Mutating a nanobody against a bacterial AB hydrolase-1 domain-containing protein

The target, a bacterial AB hydrolase-1 domain-containing protein: MTFKYIDRNYRDSVVIIPGWATDYRIFNCLDLDFNYFLPVDFSPFCFKKDLLAELRRNKVKKISLFGWSLGGFVAVEFAGRHPDIINELILVSIRKKYERGEIAAIRKYLKRNKKGYLYKFYKQCFSNREEMQWFRENLLEDYYKKFNLNYLLKTLEYLEKAEINPELLNGIERIKIIHGEHDRIAPMQEAIDIKSVLTHSKFICIKDAGHMPFSKENFNKFL

The starting nanobody (VHH): QVQLVESGGGLAQAGGSLRLSCAASGRTRFIFAMAWFRQPPGKEREFVAAGDKFGIKTYYADSVKGRFTISRDNAKNTVYLQMNSLKPEDTAVYYCAASTKGESIKPEDYAYWGQGTQVTVSS

A model of the two together, with the target as the first chain:
Amino acid sequence: MTFKYIDRNYRDSVVIIPGWATDYRIFNCLDLDFNYFLPVDFSPFCFKKDLLAELRRNKVKKISLFGWSLGGFVAVEFAGRHPDIINELILVSIRKKYERGEIAAIRKYLKRNKKGYLYKFYKQCFSNREEMQWFRENLLEDYYKKFNLNYLLKTLEYLEKAEINPELLNGIERIKIIHGEHDRIAPMQEAIDIKSVLTHSKFICIKDAGHMPFSKENFNKFL
Amino acid sequence: QVQLVESGGGLAQAGGSLRLSCAASGRTRFIFAMAWFRQPPGKEREFVAAGDKFGIKTYYADSVKGRFTISRDNAKNTVYLQMNSLKPEDTAVYYCAASTKGESIKPEDYAYWGQGTQVTVSS
């Protein structure tokens, strides 16, 4: 995988890490006060190696991470191993882990009806009809083609083994945990439980939002 | 709802360079693709270049490949067309266009248009 750098005239840069069955394009409406590193052809399995190489190539000394859903597990794993280079850790729609039964049910549904499950998943991400319509018109068909069954099943194997251990983050001073009020994929209580261990972190609930709270027009006001 | 304003047009010599700018304002949240079209004297509007919001996927008409580059300044909501190695046949009114849909070579796929900027290339 590679990274695209987007200069937005800020001092600090952030790596923006996508969720399951998405890529950098899902962040079309995101507007953070950072320069961006966008993973192109994202892989949770190659992320750490490829990011370290990118940071070395560009002589980057400090970086922030924005990890959404699956990207939250990836962000925590990286930050826990490299706390000295982390400026800020922003975790969006996270949970401690997925239950084995949940992953098994998803795997079964994907094998029976890939497109049907993906549509259900994406629908749960958006909180309003306008943003879902944009997704349907711009990304849905491309995502159906890009994310074949083998890729989806392989990335579910990552989720099945992934777990957030908050104690690995003790070396990170600036942590934000951001969660949608009505998230039906990552129950908000699991993010609250993580916050309860990371007492120095800032917890932000986005009213009337689902699994993708950064799609809300006023999202930036909460940061 | 979306306003596009081009600038940077003018007179250039053959072999020279110009950079066009297009500033987007208004409800730009859902703009996914931006493009440049041009209308040569006495001809129909033709596609020049298109790119996504992040500048990762870009497309060029064959007549400009290797000479023109589309790029973006996302902080300013501005797209650029760097035009190098200019030729007299590049003389046209250049239009910026924006879409909430994917990139396209077809003008009808773009909902928003600027008023155009004249580029004249003398021999």
């Amino acid at each position: 995988m590679t990274f695209k750098y987007i200069d937005r005239n800020y001092r600090d840069s952030v790596v923006i890490i996508p969720g399951w069955a998405t890529d950098y394009r899902i962040f079309n409406c995101l507007d953070l006060d950072f320069n961006y590193f966008l993973p192109v052809d994202f892989s949770p399995f190659c992320f750490k190696k490829d990011l370290l190489a990118e940071l070395r190539r560009n002589k980057v000394k400090k970086i922030s991470l924005f990890g959404w859903s699956l990207g939250g597990f990836v962000a925590v794993e990286f930050a826990g191993r490299h706390p000295d280079i982390i400026n800020e850790l922003i975790l969006v729609s996270i949970r401690k882990k997925y239950e084995r039964g949940e992953i098994a049910a998803i795997r079964k549904y994907l094998k029976r009806n890939k497109k049907g499950y993906l549509y259900k998943f994406y629908k749960q991400c958006f909180s309003n009809r306008e943003e879902m319509q944009w997704f349907r018109e711009n990304l849905l068909e491309d995502y159906y083609k890009k994310f074949n069954l083998n890729y989806l099943l392989k990335t579910l194997e990552y989720l099945e083994k992934a777990e957030i251990n908050p104690e690995l983050l003790n070396g990170i001073e600036r942590i934000k945990i951001i969660h949608g009020e009505h998230d039906r994929i990552a129950p908000m209580q699991e993010a609250i439980d993580i916050k309860s261990v990371l007492t120095h972190s800032k917890f932000i609930c986005i009213k009337d939002a689902g699994h993708m709270p950064f799609s809300k027009e006023n999202f930036n006001k909460f940061l | 709802q979306v306003q596009l304003v081009e600038s940077g047009g003018g007179l250039a010599q053959a072999g020279g360079s110009l950079r066009l700018s297009c500033a987007a304002s208004g409800r730009t949240r859902f703009i996914f693709a931006m493009a440049w079209f041009r209308q040569p004297p006495g001809k129909e509007r033709e596609f020049v270049a298109a790119g996504d919001k992040f500048g990762i996927k870009t497309y060029y008409a064959d007549s400009v490949k290797g000479r023109f580059t589309i790029s973006r300044d996302n902080a300013k909501n501005t797209v650029y067309l760097q035009m190098n190695s200019l030729k007299p046949e590049d003389t046209a009114v250049y239009y910026c266009a924006a879409s909430t849909k994917g990139e396209s070579i077809k003008p009808e796929d773009y909902a928003y248009w600027g008023q155009g900027t004249q580029v004249t290339v003398s021999s």

The site on the target has two adjoining parts. One is a largely hydrophobic patch where strand residues K4, I6, Y36, L38 and V40 meet helical Y24 and F27. The other is a helical surface with W134 and L139 set among E130, E131, E137, N138 and D142. Target R25, N28 and C29 lie between them. The starting nanobody puts CDR2 on the first part, CDR3 against target N138, and CDR1 across the middle and onto the helical surface.

Residues are numbered sequentially along each chain, without an antibody numbering scheme. All structures and binding effects described here are computed, not measured. Each step mutates the current lead, the best design so far, and is compared with it.

Step 1. A33M lengthens a CDR1 alanine that has no stable contact with the target. Predicted affinity increases greatly, and the mutant becomes the current lead. The methionine makes no stable contact either, and binder R29 loses its salt bridge to target E131, so the contacts do not explain the gain. The larger side chain may fill space within the nanobody and steady its binding loops.

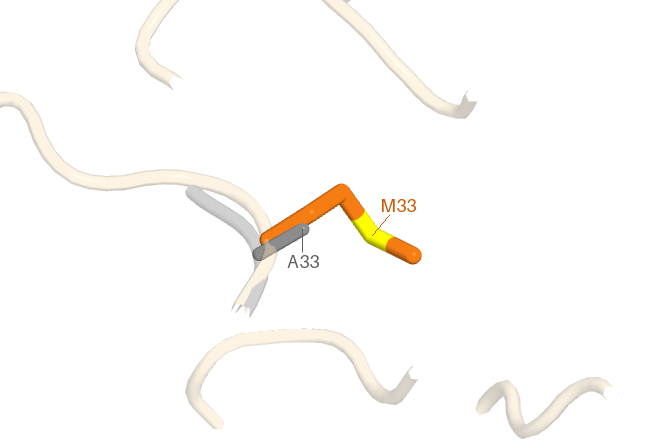
A33M, with no target residue near enough to draw; close-ups show the old side chain in gray, the new one in orange and any target residues in blue. Dashes in these pictures mark polar contacts in a single prediction; some don't hold up in repeat predictions, and the text doesn't count them.

Step 2. R27G/F30N/K101N alters two loops. In CDR1, R27 forms a salt bridge with target E130, and F30 lies against target C29, E130, E131 and W134; in CDR3, K101 only grazes target E137 and N138. Predicted affinity is about the same, and the current lead stays. Binder G27 loses the salt bridge, N30 keeps only the packing and backbone hydrogen bond to target W134, and N101 remains marginal. The lost contacts seem to be worth little, although effects could cancel within a triple mutant.

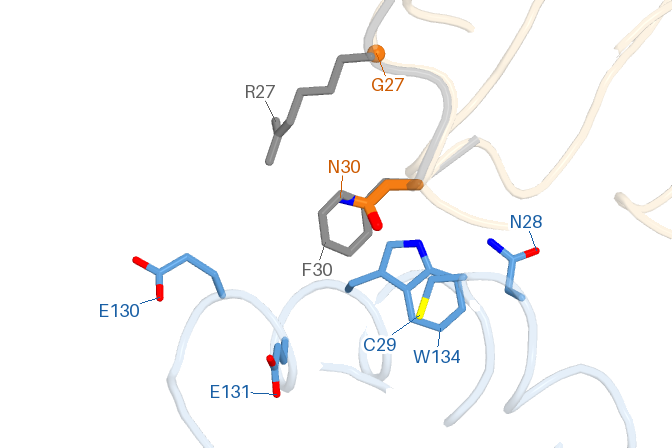
F30N and R27G with target N28, C29, E130, E131 and W134.

Step 3. T100Y replaces a CDR3 threonine whose backbone hydrogen-bonds to target N138. The mutant is predicted to bind much more weakly and is dropped. The tyrosine merely brushes target W134 and N138, and the hydrogen bond is gone. CDR1 is affected too: binder F32 trades target W134 and N138 for N28, and binder I31 loses its backbone bond to that same N28. In this version of CDR3, the ring probably disturbs its neighbors without finding a seat of its own.

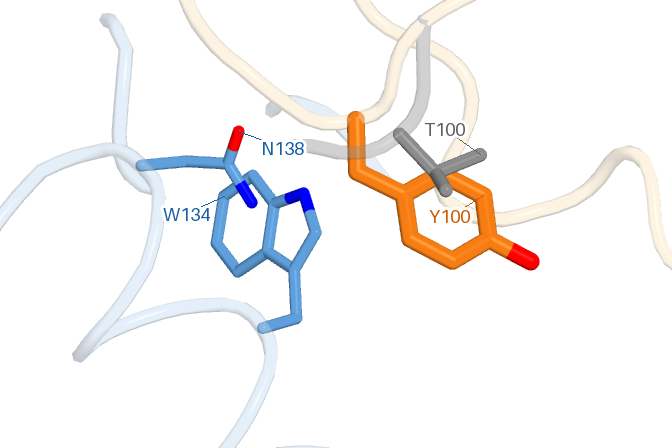
T100Y beside target W134 and N138.

Step 4. G102T adds a side chain in CDR3, where glycine offers only a backbone hydrogen bond to target N138. The mutation is computed to be favorable and joins A33M in the current lead. The threonine rests against target R25, W134 and L139, and hydrogen-bonds to target D142 and the backbone of N138. It plausibly suits this mixed surface by supplying both a methyl group and a hydroxyl. Among other shifts, binder R29 regains its salt bridge to target E131, while binder F32 leaves target W134.

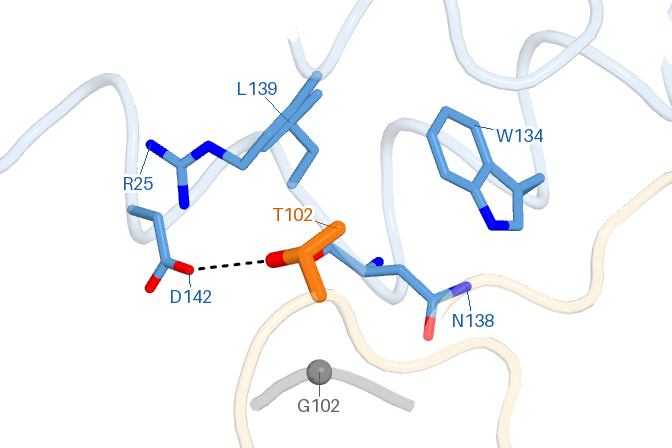
G102T, with the old binder laid onto the new pose, among target R25, W134, N138, L139 and D142.

Step 5. A111G removes the methyl group of a CDR3 alanine that does not engage the target. Predicted affinity hardly moves, so the alanine is kept. Glycine makes no lasting contact either, and the loop apparently has little need of the methyl.

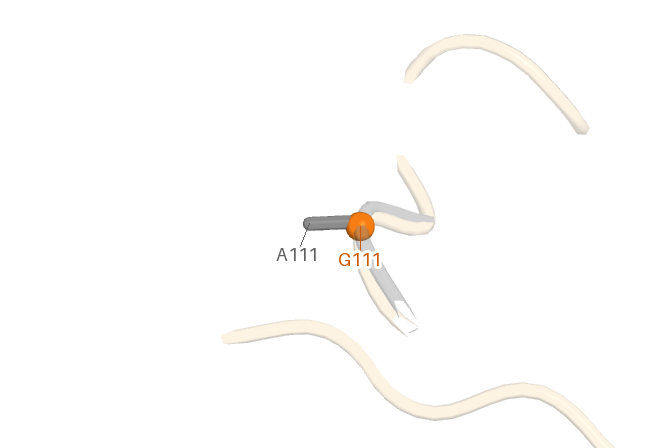
A111G, with no target residue close enough to draw.

Step 6. D109E extends a CDR3 aspartate that also lacks a stable partner on the target. The change is computed to be roughly neutral, leaving the current lead as it is. Glutamate keeps the charge and picks up no contact, which likely explains the indifference.

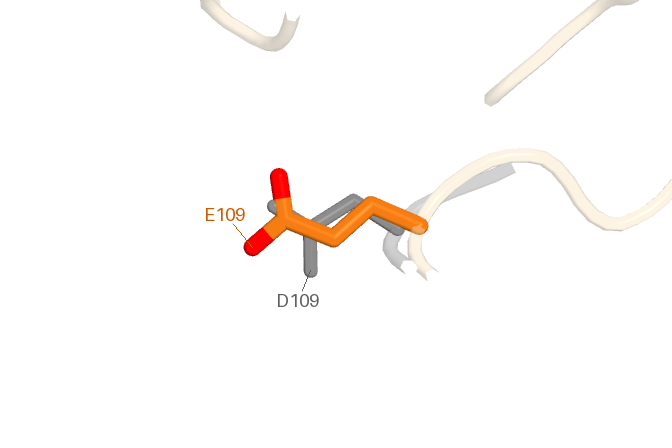
D109E, with no target residue within drawing distance.

Step 7. I56V/T100Y/D109E spans CDR2 and CDR3. Binder I56 sits on target K4, Y24, L38 and V40. Binder T100 now leans on target W134, bonds to it through its own backbone and hydrogen-bonds to target N138, while binder D109 has no stable contact. Predicted affinity is higher, and all three mutations enter the current lead. The valine keeps its neighbors except target L38, the tyrosine keeps the W134 interactions but not the N138 bond, and the glutamate stays out of contact. Binder K101 loses a backbone bond to target N138, and binder E103 no longer sits near the like charge of target D142, which may help. No single mutation can take the credit. Still, the tyrosine that was costly in step 3 is accommodated here, perhaps because binder T102 now anchors the loop.

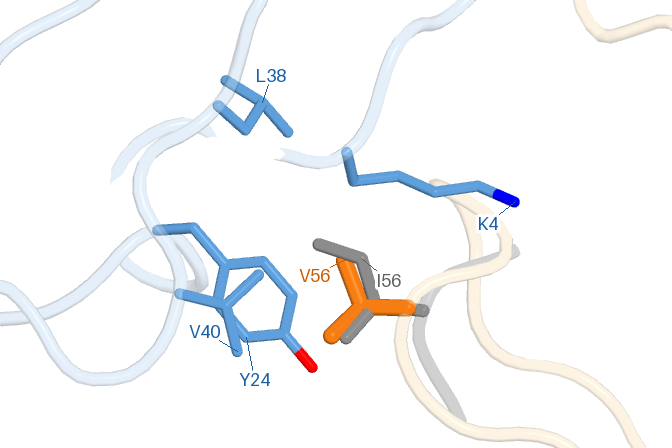
I56V against target K4, Y24, L38 and V40.

Step 8. F54L replaces a CDR2 ring nestled among target I6, Y24, F27, N28, Y36 and L38. Predicted affinity decreases sharply, and phenylalanine stays. Leucine reaches only target Y24 and F27. The surrounding loop also shifts: binder K53 and G55 lose hydrogen bonds to target N28 and K4, respectively, and binder V56 exchanges target V40 for L38. Hydrophobicity alone seems insufficient, and the patch probably needs the reach and flat face of an aromatic ring.

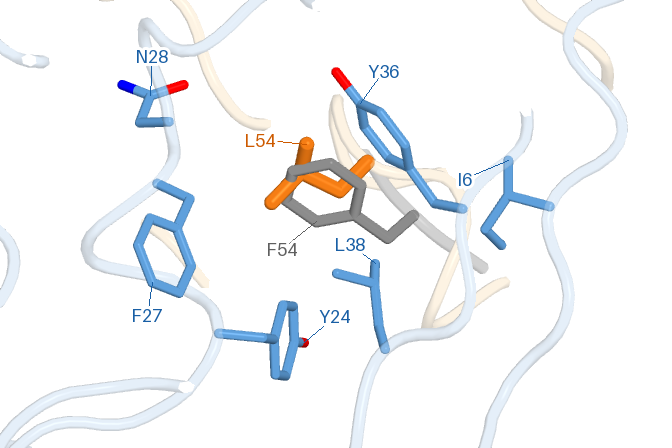
F54L among target I6, Y24, F27, N28, Y36 and L38.

Step 9. R27S/K53L/F54I changes CDR1 and CDR2. Binder R27 pairs with target E130, binder K53 lies along target N28 and hydrogen-bonds to its side chain and backbone, and binder F54 fills the patch just described. The combination is computed to be strongly unfavorable and is discarded. Serine has no stable contact, leucine scarcely reaches target N28, and isoleucine retains target Y24, F27, Y36 and L38 but misses I6 and N28. The bond from binder G55 to target K4 disappears again. Given step 8, losing the ring is a likely contributor, though its share cannot be separated from the others.

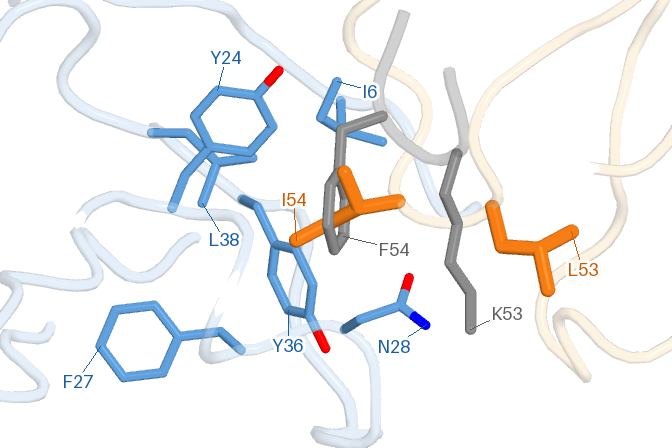
F54I and K53L with target I6, Y24, F27, N28, Y36 and L38.

Step 10. D52G removes a CDR2 carboxylate that hydrogen-bonds to target Y24. Predicted affinity is much lower, so the aspartate remains. Glycine makes no stable contact, and the other contacts are preserved. The bond may be valuable because it positions target Y24, on which binder F54 and V56 both rest. Glycine could also make the loop more flexible.

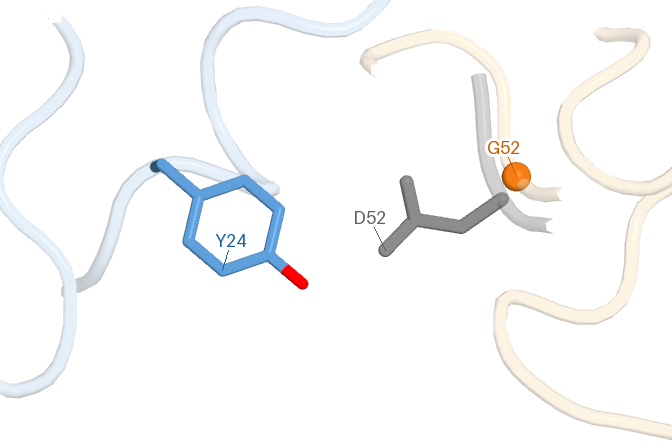
D52G beside target Y24.

Step 11. R29T shortens a CDR1 arginine that touches target C29 and forms a salt bridge with target E131. The mutant is predicted to bind about as tightly as the current lead and is not adopted. Threonine keeps the C29 contact without the salt bridge, and binder K53 stops packing against target N28. The ion pair probably adds little, as is common when water competes for the charges.

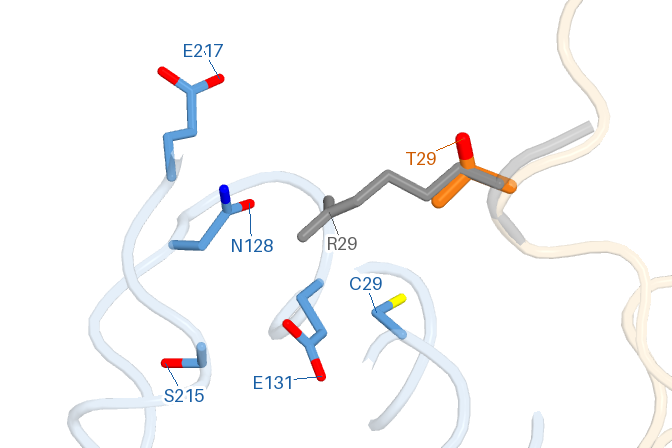
R29T with target C29, N128, E131, S215 and E217.

Step 12. G55R puts a long, positive side chain on a CDR2 glycine whose backbone hydrogen-bonds to target K4. Predicted affinity decreases by a large margin, and glycine is retained. The backbone bond survives, and the only new feature is that binder E103 approaches the like charge of target D142, so the contacts offer little explanation. The turn may require backbone angles that favor glycine, or arginine may sit poorly near the positive charge of target K4.

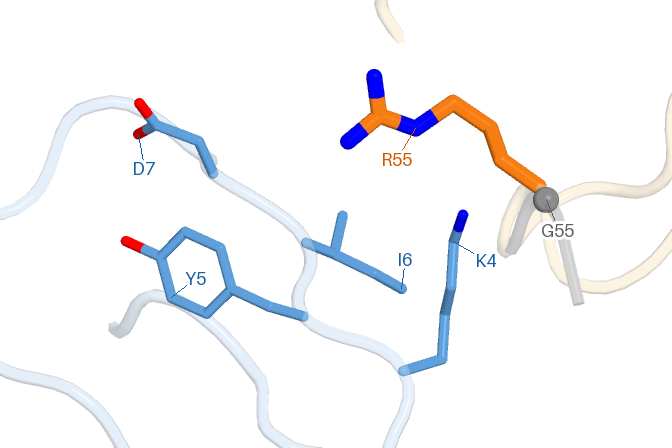
G55R next to target K4, Y5, I6 and D7.

Step 13. R29G strips away the CDR1 side chain that meets target C29 and E131. Predicted affinity is essentially unchanged, and the current lead keeps its arginine. Glycine only skims target N28 and C29. Together with step 11, this suggests that neither charge nor bulk matters much at this position.

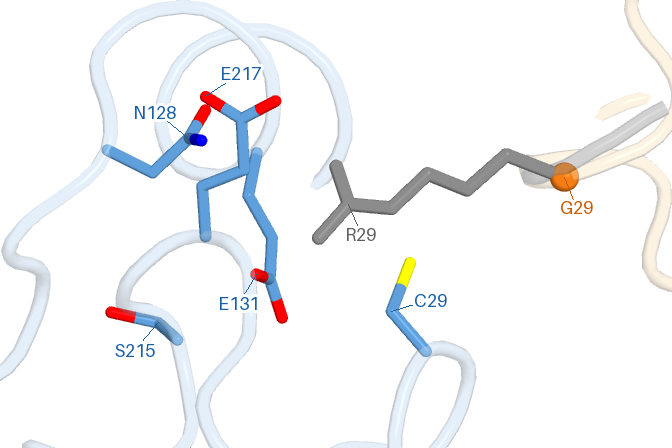
R29G with target C29, N128, E131, S215 and E217.

Step 14. K101G removes a CDR3 lysine that now hydrogen-bonds to the backbone of target E137. This design is predicted to bind more weakly and is set aside. Glycine makes a backbone bond to target N138 instead, and binder E103 gains a salt bridge to target R25 while moving close to the negative D142. The lost bond and a looser loop may both contribute. The tolerance of asparagine in step 2 fits this reading, since the lysine was barely engaged then and asparagine adds less flexibility than glycine.

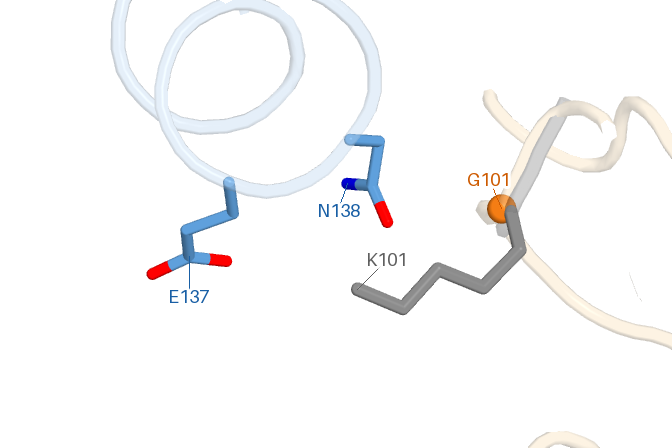
K101G beside target E137 and N138.

Step 15. T102S takes the methyl group from the CDR3 threonine, which contacts target R25, W134 and L139 and hydrogen-bonds to R25, D142 and the N138 backbone. Predicted affinity is lower, and threonine stays. Serine still bonds to target N138 and D142, but loses the packing and the bond to R25. With both glycine and serine faring worse, the methyl's fit against the target appears to be an important part of what threonine provides.

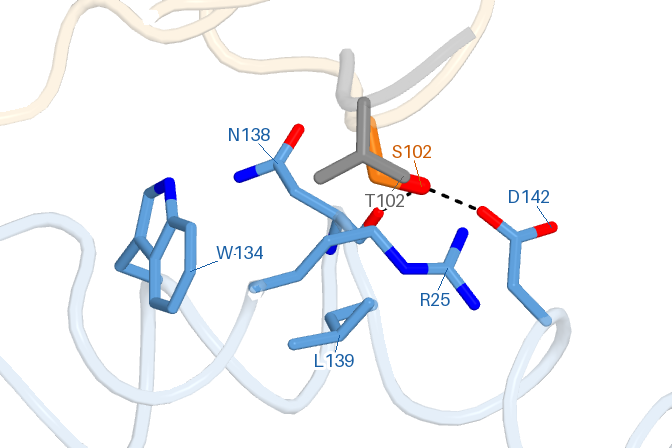
T102S among target R25, W134, N138, L139 and D142.

The best design overall is the one from step 7, carrying A33M/I56V/T100Y/G102T/D109E. It is predicted to bind far more tightly than the starting nanobody, and its interface is modelled with confidence.

Its sequence: QVQLVESGGGLAQAGGSLRLSCAASGRTRFIFMMAWFRQPPGKEREFVAAGDKFGVKTYYADSVKGRFTISRDNAKNTVYLQMNSLKPEDTAVYYCAASYKTESIKPEEYAYWGQGTQVTVSS

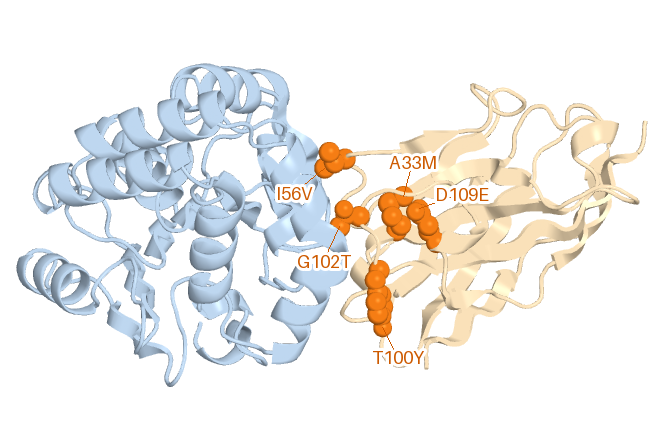
The whole final complex, with the target in pale blue, the binder in pale orange and the side chains that differ from the start as orange spheres.

Against this target, the predictions favor a binder anchored through CDR2 and CDR3. In CDR2, they call for aromatic F54 on the hydrophobic patch, D52 as a hydrogen-bond partner for target Y24, and glycine at position 55. In CDR3, they favor T102, which combines packing on target R25, W134 and L139 with hydrogen bonds, and K101 reaching the backbone of target E137. Methionine is strongly preferred to alanine at binder position 33, apparently for an indirect reason, while binder V56, Y100 and E109 are supported only as a group. The CDR1 salt bridges look dispensable, most clearly that of binder R29. The binder changes that the predictions discourage are an aliphatic residue at 54, arginine at 55, glycine at 52 or 101, anything smaller than threonine at 102, and tyrosine at 100 introduced alone while 102 is still glycine.